The target is a bacterial protein of the thioredoxin family, or possibly one domain of it. The site takes in a strand at the edge of its sheet, the neighboring helices and a charged loop, and the binder is a 94-residue miniprotein. All structures here are models of the target–binder complex, and all binding outcomes are predictions drawn from them rather than measurements.

Target sequence: MLELGSVGCVPCDMMQPVIVRLAEQYRGQMEIYFVDVKEVPGVARQFGIHGIPTQVFLDRDGKEFHRHVGFYEYDAIVAMLKKAGI

Starting binder: QSERRLLRRVFRILRRENPGFRLVARLRPINADGRRRSHLYIFEDDRGNVYLFIFRRDDDTAVLRPGNNVVRLRPDESRDQIRRLIRLLRRRLQ

Here is the predicted structure of the unmutated complex.
């Protein structure tokens, strides 16, 4: 999972406890990275994102299988991952 | 380490064919345990294409994602096999 966001963005800050909880839940199953789009602007262009935060979910082969824009609730993420077979 | 060796080969190949190729970020996973030394490496070329290098410890493979294209790399792949795969990916980005 890639969390594409920026420090000081309110919904990005709201995502921090969500991604910490996901990190515990999915330890050894899914790696979670925070990417600051102000520090790495090419990532926003490459993924074609126009709003932050954006969550990009990659499978084992690095292929994108899901994305969400804005605040993403923990329970919604877990339900989505279960549907994806995770 | 297989990760460092594979990363070094990939970087050398891409930089030779794209002199503007550079590392722009080195990130650790938020859920890293004390034994994980893997990183997400983000590279950029002089055309603005972004490359994500993700090493998977489960099977000692790496994934290189240039744009929407993905190449799976194994530590035992030859230099020529890696070069060919990367050239095919670069053609698809153009």
């Amino acid at each position: 999972m890639l969390e594409l966001g920026s420090v000081g963005c309110v919904p990005c800050d709201m995502m921090q406890p969500v991604i910490v909880r996901l990190a515990e839940q999915y330890r050894g199953q899914m790696e979670i990275y925070f990417v600051d789009v102000k520090e790495v602007p090419g990532v926003a262009r490459q993924f074609g994102i126009h709003g932050i935060p954006t969550q990009v979910f990659l499978d084992r082969d690095g292929k994108e299988f899901h994305r969400h824009v804005g605040f993403y609730e923990y329970d919604a993420i877990v339900a989505m991952l279960k549907k994806a077979g995770i | 380490q297989s990760e460092r060796r594979l990363l070094r080969r990939v970087f050398r190949i891409l930089r030779r064919e794209n002199p503007g190729f550079r590392l722009v970020a080195r990130l650790r996973p938020i859920n890293a345990d004390g034994r994980r030394r893997s990183h997400l490496y983000i590279f950029e070329d002089d055309r603005g294409n972004v490359y994500l290098f993700i090493f998977r410890r489960d099977d000692d493979t790496a994934v290189l994602r240039p744009g929407n294209n993905v190449v799976r790399l194994r530590p035992d792949e030859s230099r020529d096999q890696i070069r060919r795969l990367i050239r095919l990916l670069r053609r698809r980005l153009q």

At the start, binder Ile30 pairs its backbone with target Ile32, while the binder's sheet lies across target Tyr33, Val35, Val43 and Phe47 and reaches the loop around target Arg60 and Asp61. Each step mutates the parent, the best binder so far, and is judged against it.

## Step 1: I42V

With I42V, in the binder's second strand, computed binding is essentially unchanged. Ile42 rests against target Val35, Val40 and Val43. Valine, a carbon shorter, gives up Val35 but keeps the rest, which seems to be enough for this hydrophobic patch. The parent keeps isoleucine.

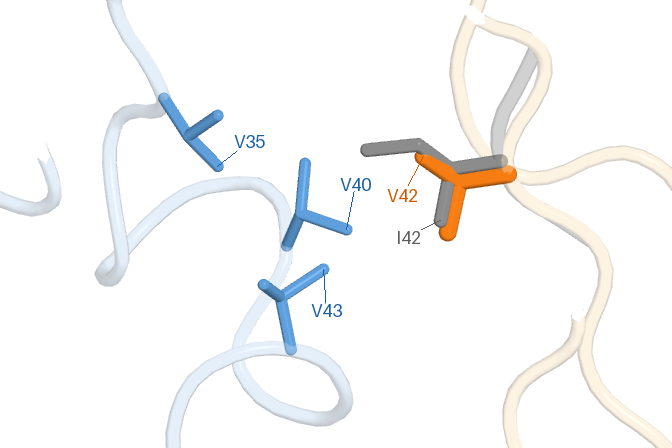
I42V beside target Val35, Val40 and Val43, with the old side chain in gray, the new one in orange and target residues in blue. These views use one predicted model apiece and draw its polar contacts as dashes; only those that persist from model to model count as bonds in the text.

## Step 2: G48R and P66V

Together, G48R in the third strand and P66V in the fourth are predicted to strengthen binding greatly. Gly48 makes a backbone hydrogen bond to target Arg45, whereas the new arginine only brushes that residue. Position 66 grazes target Gln46 as either proline or valine, and binder Ile42 slips off target Val35.

These contacts do not account for the gain. Valine suits a strand better than proline, which lacks an amide hydrogen and restricts the backbone, so the benefit may lie in the binder's own fold, though this step cannot separate the mutations. Both enter the parent.

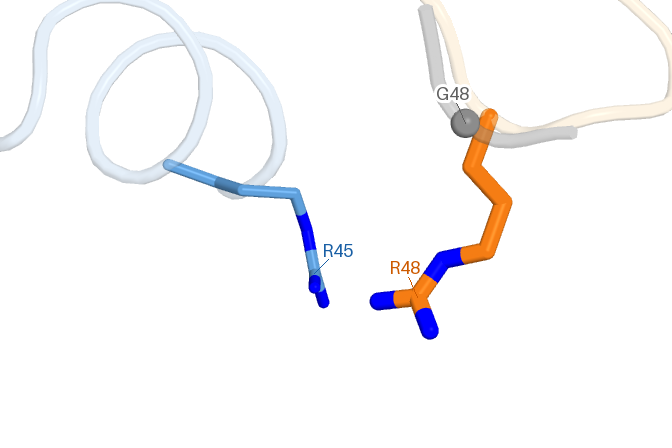
G48R shown with target Arg45.

## Step 3: R56K

The calculation is indifferent to R56K, in the third strand. Arg56 lies against target Arg60, an uneasy meeting of positive charges, and lysine largely withdraws from it. Elsewhere, binder Asn31 gains a hydrogen bond to the backbone of target Val20, and binder Arg48 settles against target Arg45. None of this adds up to an advantage, so Arg56 stays.

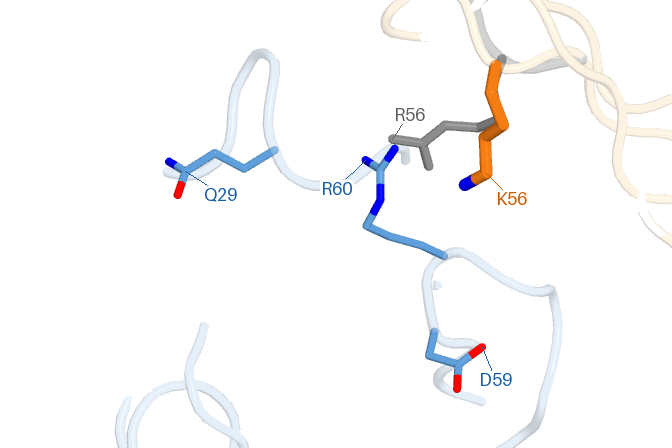
R56K near target Gln29, Asp59 and Arg60.

## Step 4: T61S

Predicted affinity holds level with T61S, in the fourth strand. Neither threonine nor serine makes a lasting contact with the target, so removing the methyl group has little to disturb. The parent is unchanged.

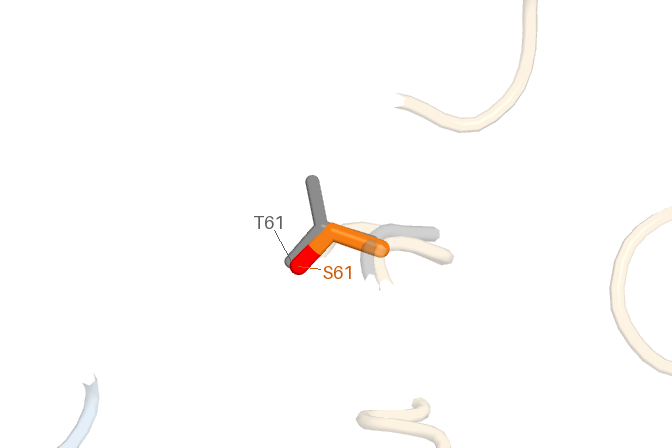
T61S, with no target residue close enough to draw.

## Step 5: H39I

Computed binding goes up with H39I, in the second strand. His39 hardly reaches target Tyr33, but Ile39 hydrogen-bonds to it through the binder's backbone. Next door, binder Ser38 also gains a hydrogen bond to Tyr33, and binder Asp33 comes against target Arg27, while binder Ile30 loses side-chain packing on target Ile32.

Since the new bond at position 39 comes from the main chain, the side chain probably acts indirectly. Beta-branched isoleucine favors an extended conformation and may hold this stretch where its polar groups can meet the tyrosine. H39I is carried forward.

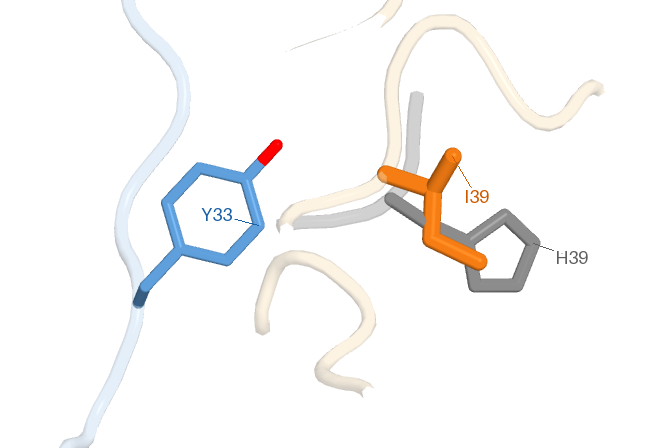
H39I next to target Tyr33.

## Step 6: V70S

V70S, in the fifth strand, is favored by the calculation. Val70 leans on target Gly62 and Lys63. Serine stays against Gly62 and adds a hydrogen bond to the backbone of target Asp61. An exposed loop offers backbone polar groups that valine cannot satisfy, which plausibly explains the preference for a small hydroxyl.

Binder Ala32 also picks up target Glu24, and binder Arg65 reaches target Leu58, although binder Arg56 loses a hydrogen bond to the backbone of target Arg60. Ser70 joins the parent.

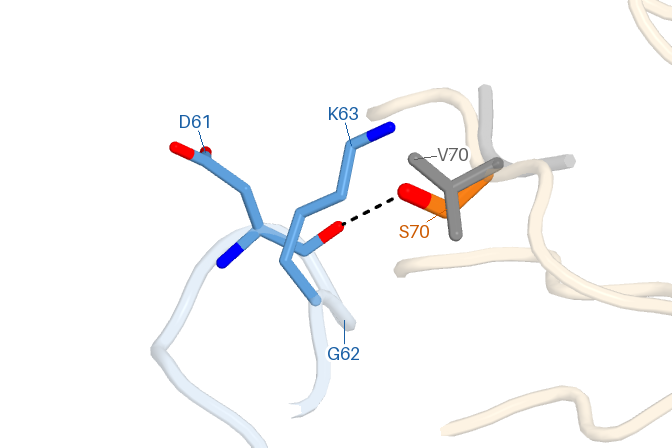
V70S against target Asp61, Gly62 and Lys63.

## Step 7: R28Y and V63N

Predicted affinity falls when R28Y, in the loop after the first strand, is combined with V63N in the fourth strand. Position 28 only skims target Tyr33 before and after. Asn63 keeps the valine's packing on target Asp61 and adds a hydrogen bond to that residue's backbone, so the contacts do not explain the decline. Asparagine is a poorer strand former than valine, but either mutation could be responsible. Both are dropped.

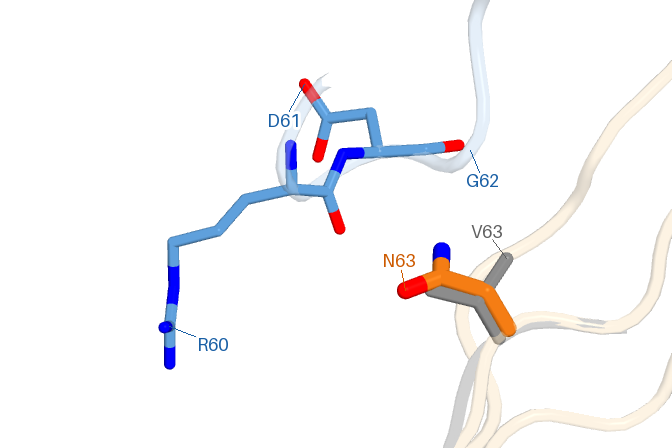
V63N beside target Arg60, Asp61 and Gly62.

## Step 8: I30V

The loop mutation I30V leaves computed binding about where it was. In the parent, Ile30 packs on target Ile19 and Ala23. Valine trades Ala23 for target Val20, Ile32 and Tyr33, while binder Ala32 leaves target Glu24. The backbone pairing with target Ile32 survives and may matter more than the exact side-chain fit. Ile30 is retained.

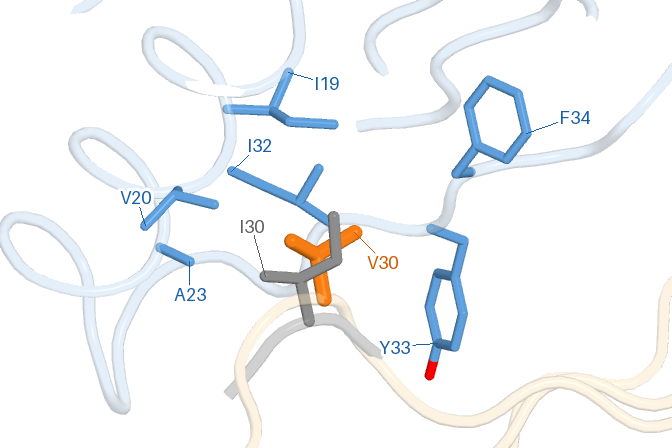
I30V among target Ile19, Val20, Ala23, Ile32 and Tyr33.

## Step 9: L27Y and E44M

L27Y in the first strand and E44M in the second are strongly disfavored as a pair by the calculation. Tyr27 keeps the leucine's contact with target Val35 and adds a hydrogen bond to target Glu39. Met44, being uncharged, cannot maintain the salt bridge from Glu44 to target Arg45, and merely grazes target Pro41.

The binder's loop also shifts: Asn31 meets target Ala23, but Ala32 leaves target Glu24, and Asp33 loses its packing and salt bridge with target Arg27. Lost charge pairing is a reasonable explanation, though the bulkier tyrosine may contribute. Neither mutation is kept.

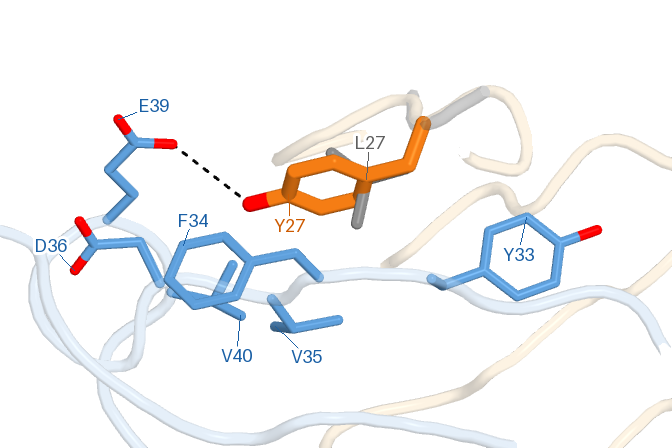
L27Y near target Tyr33, Val35 and Glu39.

## Step 10: E17N

E17N, in the binder's first helix, makes no appreciable difference to predicted affinity. The position has no sustained contact with the target as either residue, so its negative charge appears to play little part in recognition. Glu17 remains.

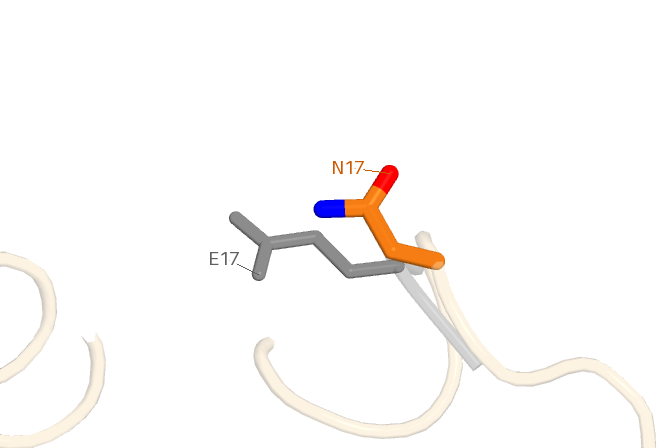
E17N, too far from the target for any of its residues to be drawn.

## Step 11: L52M and G67A

Computed binding stays level with L52M in the third strand and G67A in the loop after the fourth. Flexible methionine preserves the leucine's hydrophobic contact with target Phe47 and extends to target Leu2. Ala67, like the glycine, is only at the fringe of target Gln46, and binder Ala32 loses target Glu24. The longer reach brings no net benefit in this combination, and the parent stands.

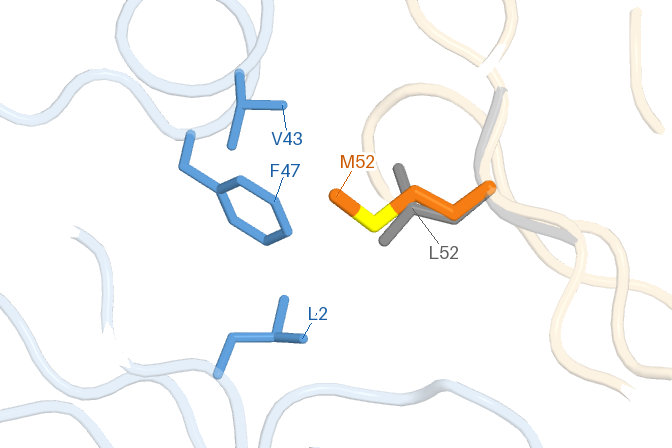
L52M with target Leu2, Val43 and Phe47.

## Step 12: R48G

Reversing an earlier mutation with R48G has no clear effect on predicted binding. In the current parent, Arg48 makes a backbone hydrogen bond to target Arg45 while bringing a like charge close to it. Glycine keeps the bond and removes the charge. The arginine side chain therefore looks dispensable, which points to P66V as the likelier source of the gain in step 2, although the background has changed since then. The parent keeps Arg48.

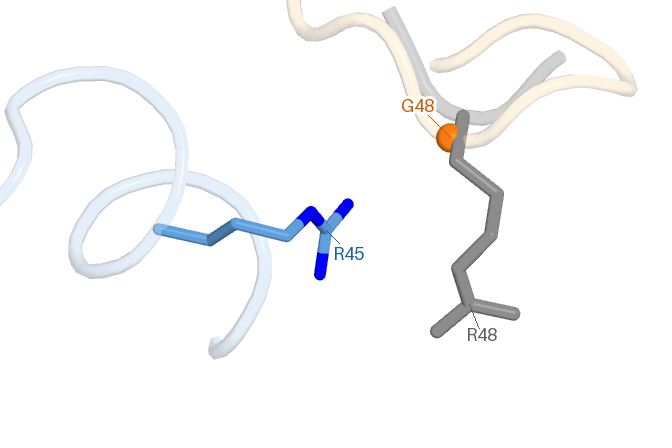
R48G alongside target Arg45.

## Step 13: L27I and I30K

The calculation rates L27I, in the first strand, plus I30K, in the following loop, about equal to the parent. Ile27 keeps target Val35 and adds target Tyr33, and binder Ile42 regains Val35. Lys30 gives up target Ala23 but still lies on target Ile19, presumably through its aliphatic stem, and still pairs with the backbone of target Ile32. As with valine, the main-chain interaction persists through a change of side chain. Neither mutation is adopted.

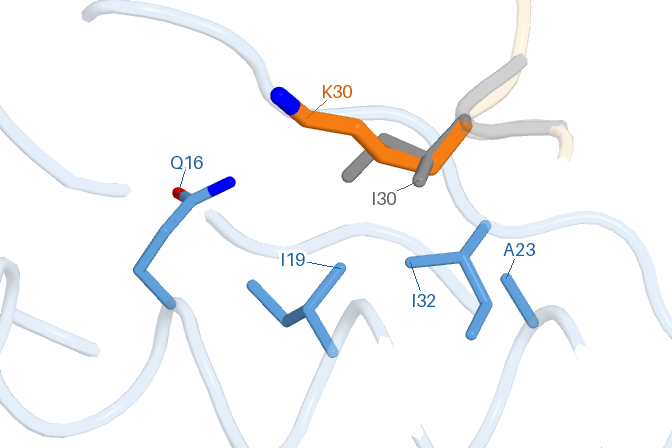
I30K near target Gln16, Ile19, Ala23 and Ile32.

## Step 14: V50S

Predicted affinity neither rises nor falls noticeably with V50S, in the third strand. Val50 sits on target Gly42 and Gln46, with a backbone hydrogen bond to Gln46. Serine keeps that bond, packs on target Val43 and Gln46, and hydrogen-bonds to the backbone of Gly42. The polar contact may simply offset the smaller hydrophobic surface. Val50 stays.

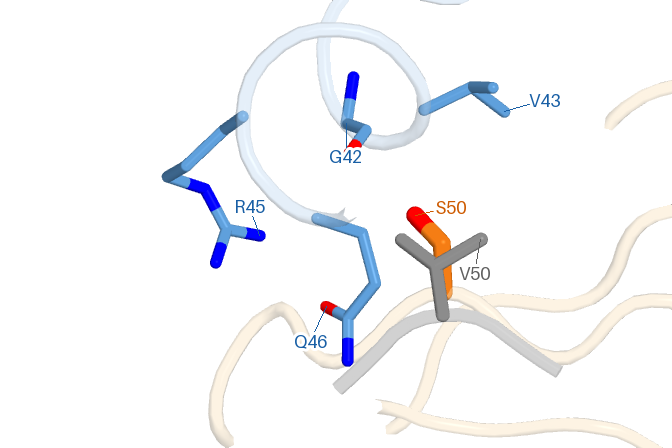
V50S against target Gly42, Val43 and Gln46.

## Step 15: R65H

R65H, in the fourth strand, is predicted to weaken binding. Arg65 packs on target Phe47 and Leu58 and hydrogen-bonds to the backbone of target Gly62. Histidine manages the Phe47 contact and the hydrogen bond but loses Leu58. The position seems to benefit from a long, flexible side chain that covers hydrophobic surface while delivering a polar tip to the loop. Arginine is retained.

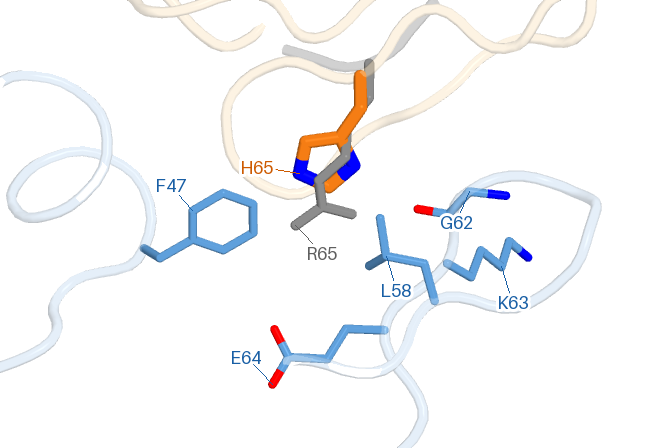
R65H among target Phe47, Leu58 and Gly62.

## Step 16: S38H

Computed binding goes down sharply with S38H, in the second strand. Ser38 packs on target Glu31 and hydrogen-bonds to Glu31 and Tyr33, whereas histidine keeps only the packing. In the adjoining binder loop, Ile30 regains packing on target Ile32, but Ala32 leaves target Glu24, and Asp33 loses its contact and salt bridge with target Arg27.

Histidine can form hydrogen bonds, so polarity alone is apparently not enough. Its ring is probably too large to put a polar atom where the serine hydroxyl sits. The mutation is discarded.

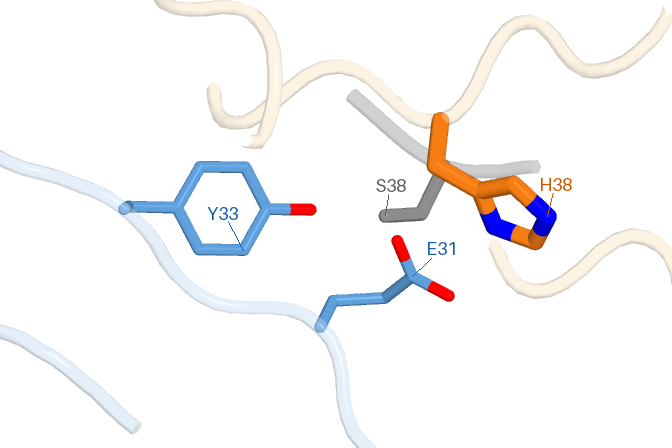
S38H beside target Glu31 and Tyr33.

## Step 17: S38I

With S38I at the same position, predicted affinity falls steeply. Isoleucine touches target Glu31 but has no side-chain group to replace the serine's hydrogen bonds. The binder loop rearranges as well. Ile30 exchanges target Ile19 and Ala23 for target Ile32, Ala32 leaves target Glu24, and Asn31 finds target Ala23 and the backbone of target Met30.

Histidine and isoleucine differ chemically, yet both are larger than serine and both lose its hydrogen bonding. That suggests a tight polar site that also helps position the loop. Ser38 stays.

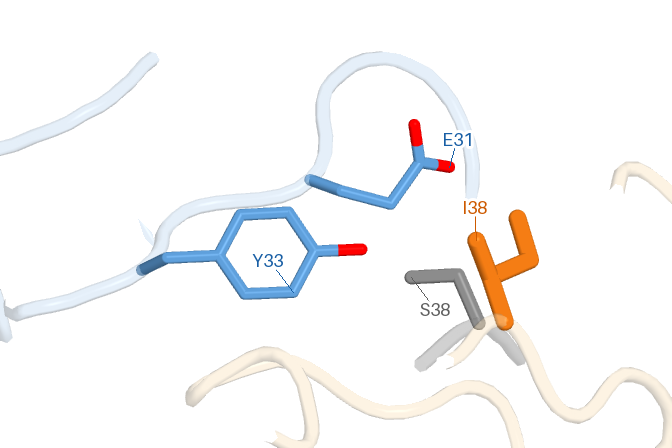
S38I with target Glu31 and Tyr33.

## Step 18: R48K

R48K, in the third strand, is neutral in the calculation. Lysine keeps the backbone hydrogen bond to target Arg45 without the arginine's close approach of like charges. Glycine, lysine and arginine now all fare similarly, as expected if the position works through its main chain. The parent is left alone.

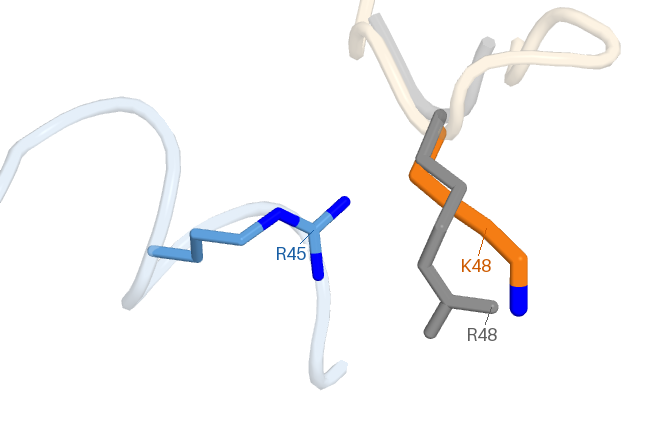
R48K next to target Arg45.

## Step 19: R37Q and S70V

Combining R37Q, in the loop before the second strand, with the reversion S70V is disfavored by the calculation. Arg37 lies against target Arg27 despite their like charges, and glutamine leaves it for a glancing contact with target Glu31. Val70 still touches target Gly62 but cannot hydrogen-bond to the backbone of target Asp61. Binder Ile30 also loses target Ala23, and binder Asp33 no longer packs on Arg27.

The decline agrees with the preference for serine in step 6, though R37Q may share in it. Neither mutation is kept.

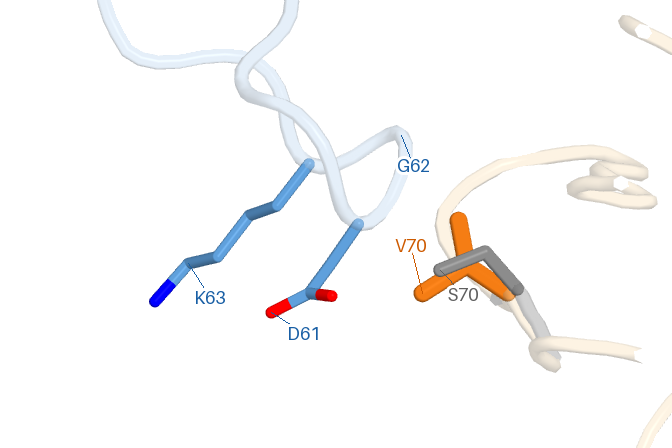
S70V near target Asp61, Gly62 and Lys63.

## What the target wants

The best design is the parent from step 6, carrying H39I, G48R, P66V and V70S. Its modeled interface is confident, and its predicted binding is far stronger than that of the starting binder.

Final binder: QSERRLLRRVFRILRRENPGFRLVARLRPINADGRRRSILYIFEDDRRNVYLFIFRRDDDTAVLRVGNNSVRLRPDESRDQIRRLIRLLRRRLQ

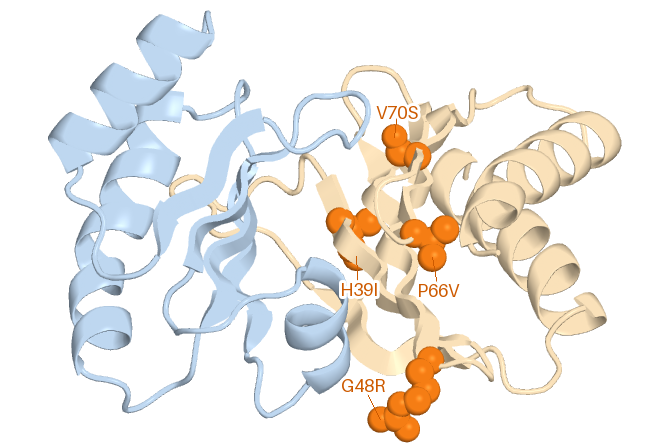
The final complex, with the target in pale blue, the binder in pale orange and the side chains that differ from the start as orange spheres.

The predictions favor small, well-placed hydroxyls: binder Ser38 against target Glu31 and Tyr33, and binder Ser70 against the backbone of target Asp61. They favor a long arginine at binder position 65, spanning target Phe47, Leu58 and Gly62. Strand-forming residues also appear useful, with isoleucine at binder position 39 and, less directly shown, valine at 66.

Binder Leu27, Leu40, Ile42 and Leu52 cover the hydrophobic surface of target Tyr33, Val35, Val40, Val43 and Phe47, where conservative swaps bring no computed gain. Binder positions 30, 48 and 50 make backbone hydrogen bonds to target Ile32, Arg45 and Gln46 and accept varied side chains. Salt bridges from binder Asp33, Glu44, Asp58 and Arg72 to target Arg27, Arg45, Arg60 and Asp61, respectively, complete the modeled interface, though none is tested alone.

The calculation argues most clearly against bulk at binder position 38, and also against histidine at 65 and valine at 70. The pairings of L27Y with E44M and R28Y with V63N are disfavored too, even though each adds a hydrogen bond, so a new contact does not by itself raise predicted affinity.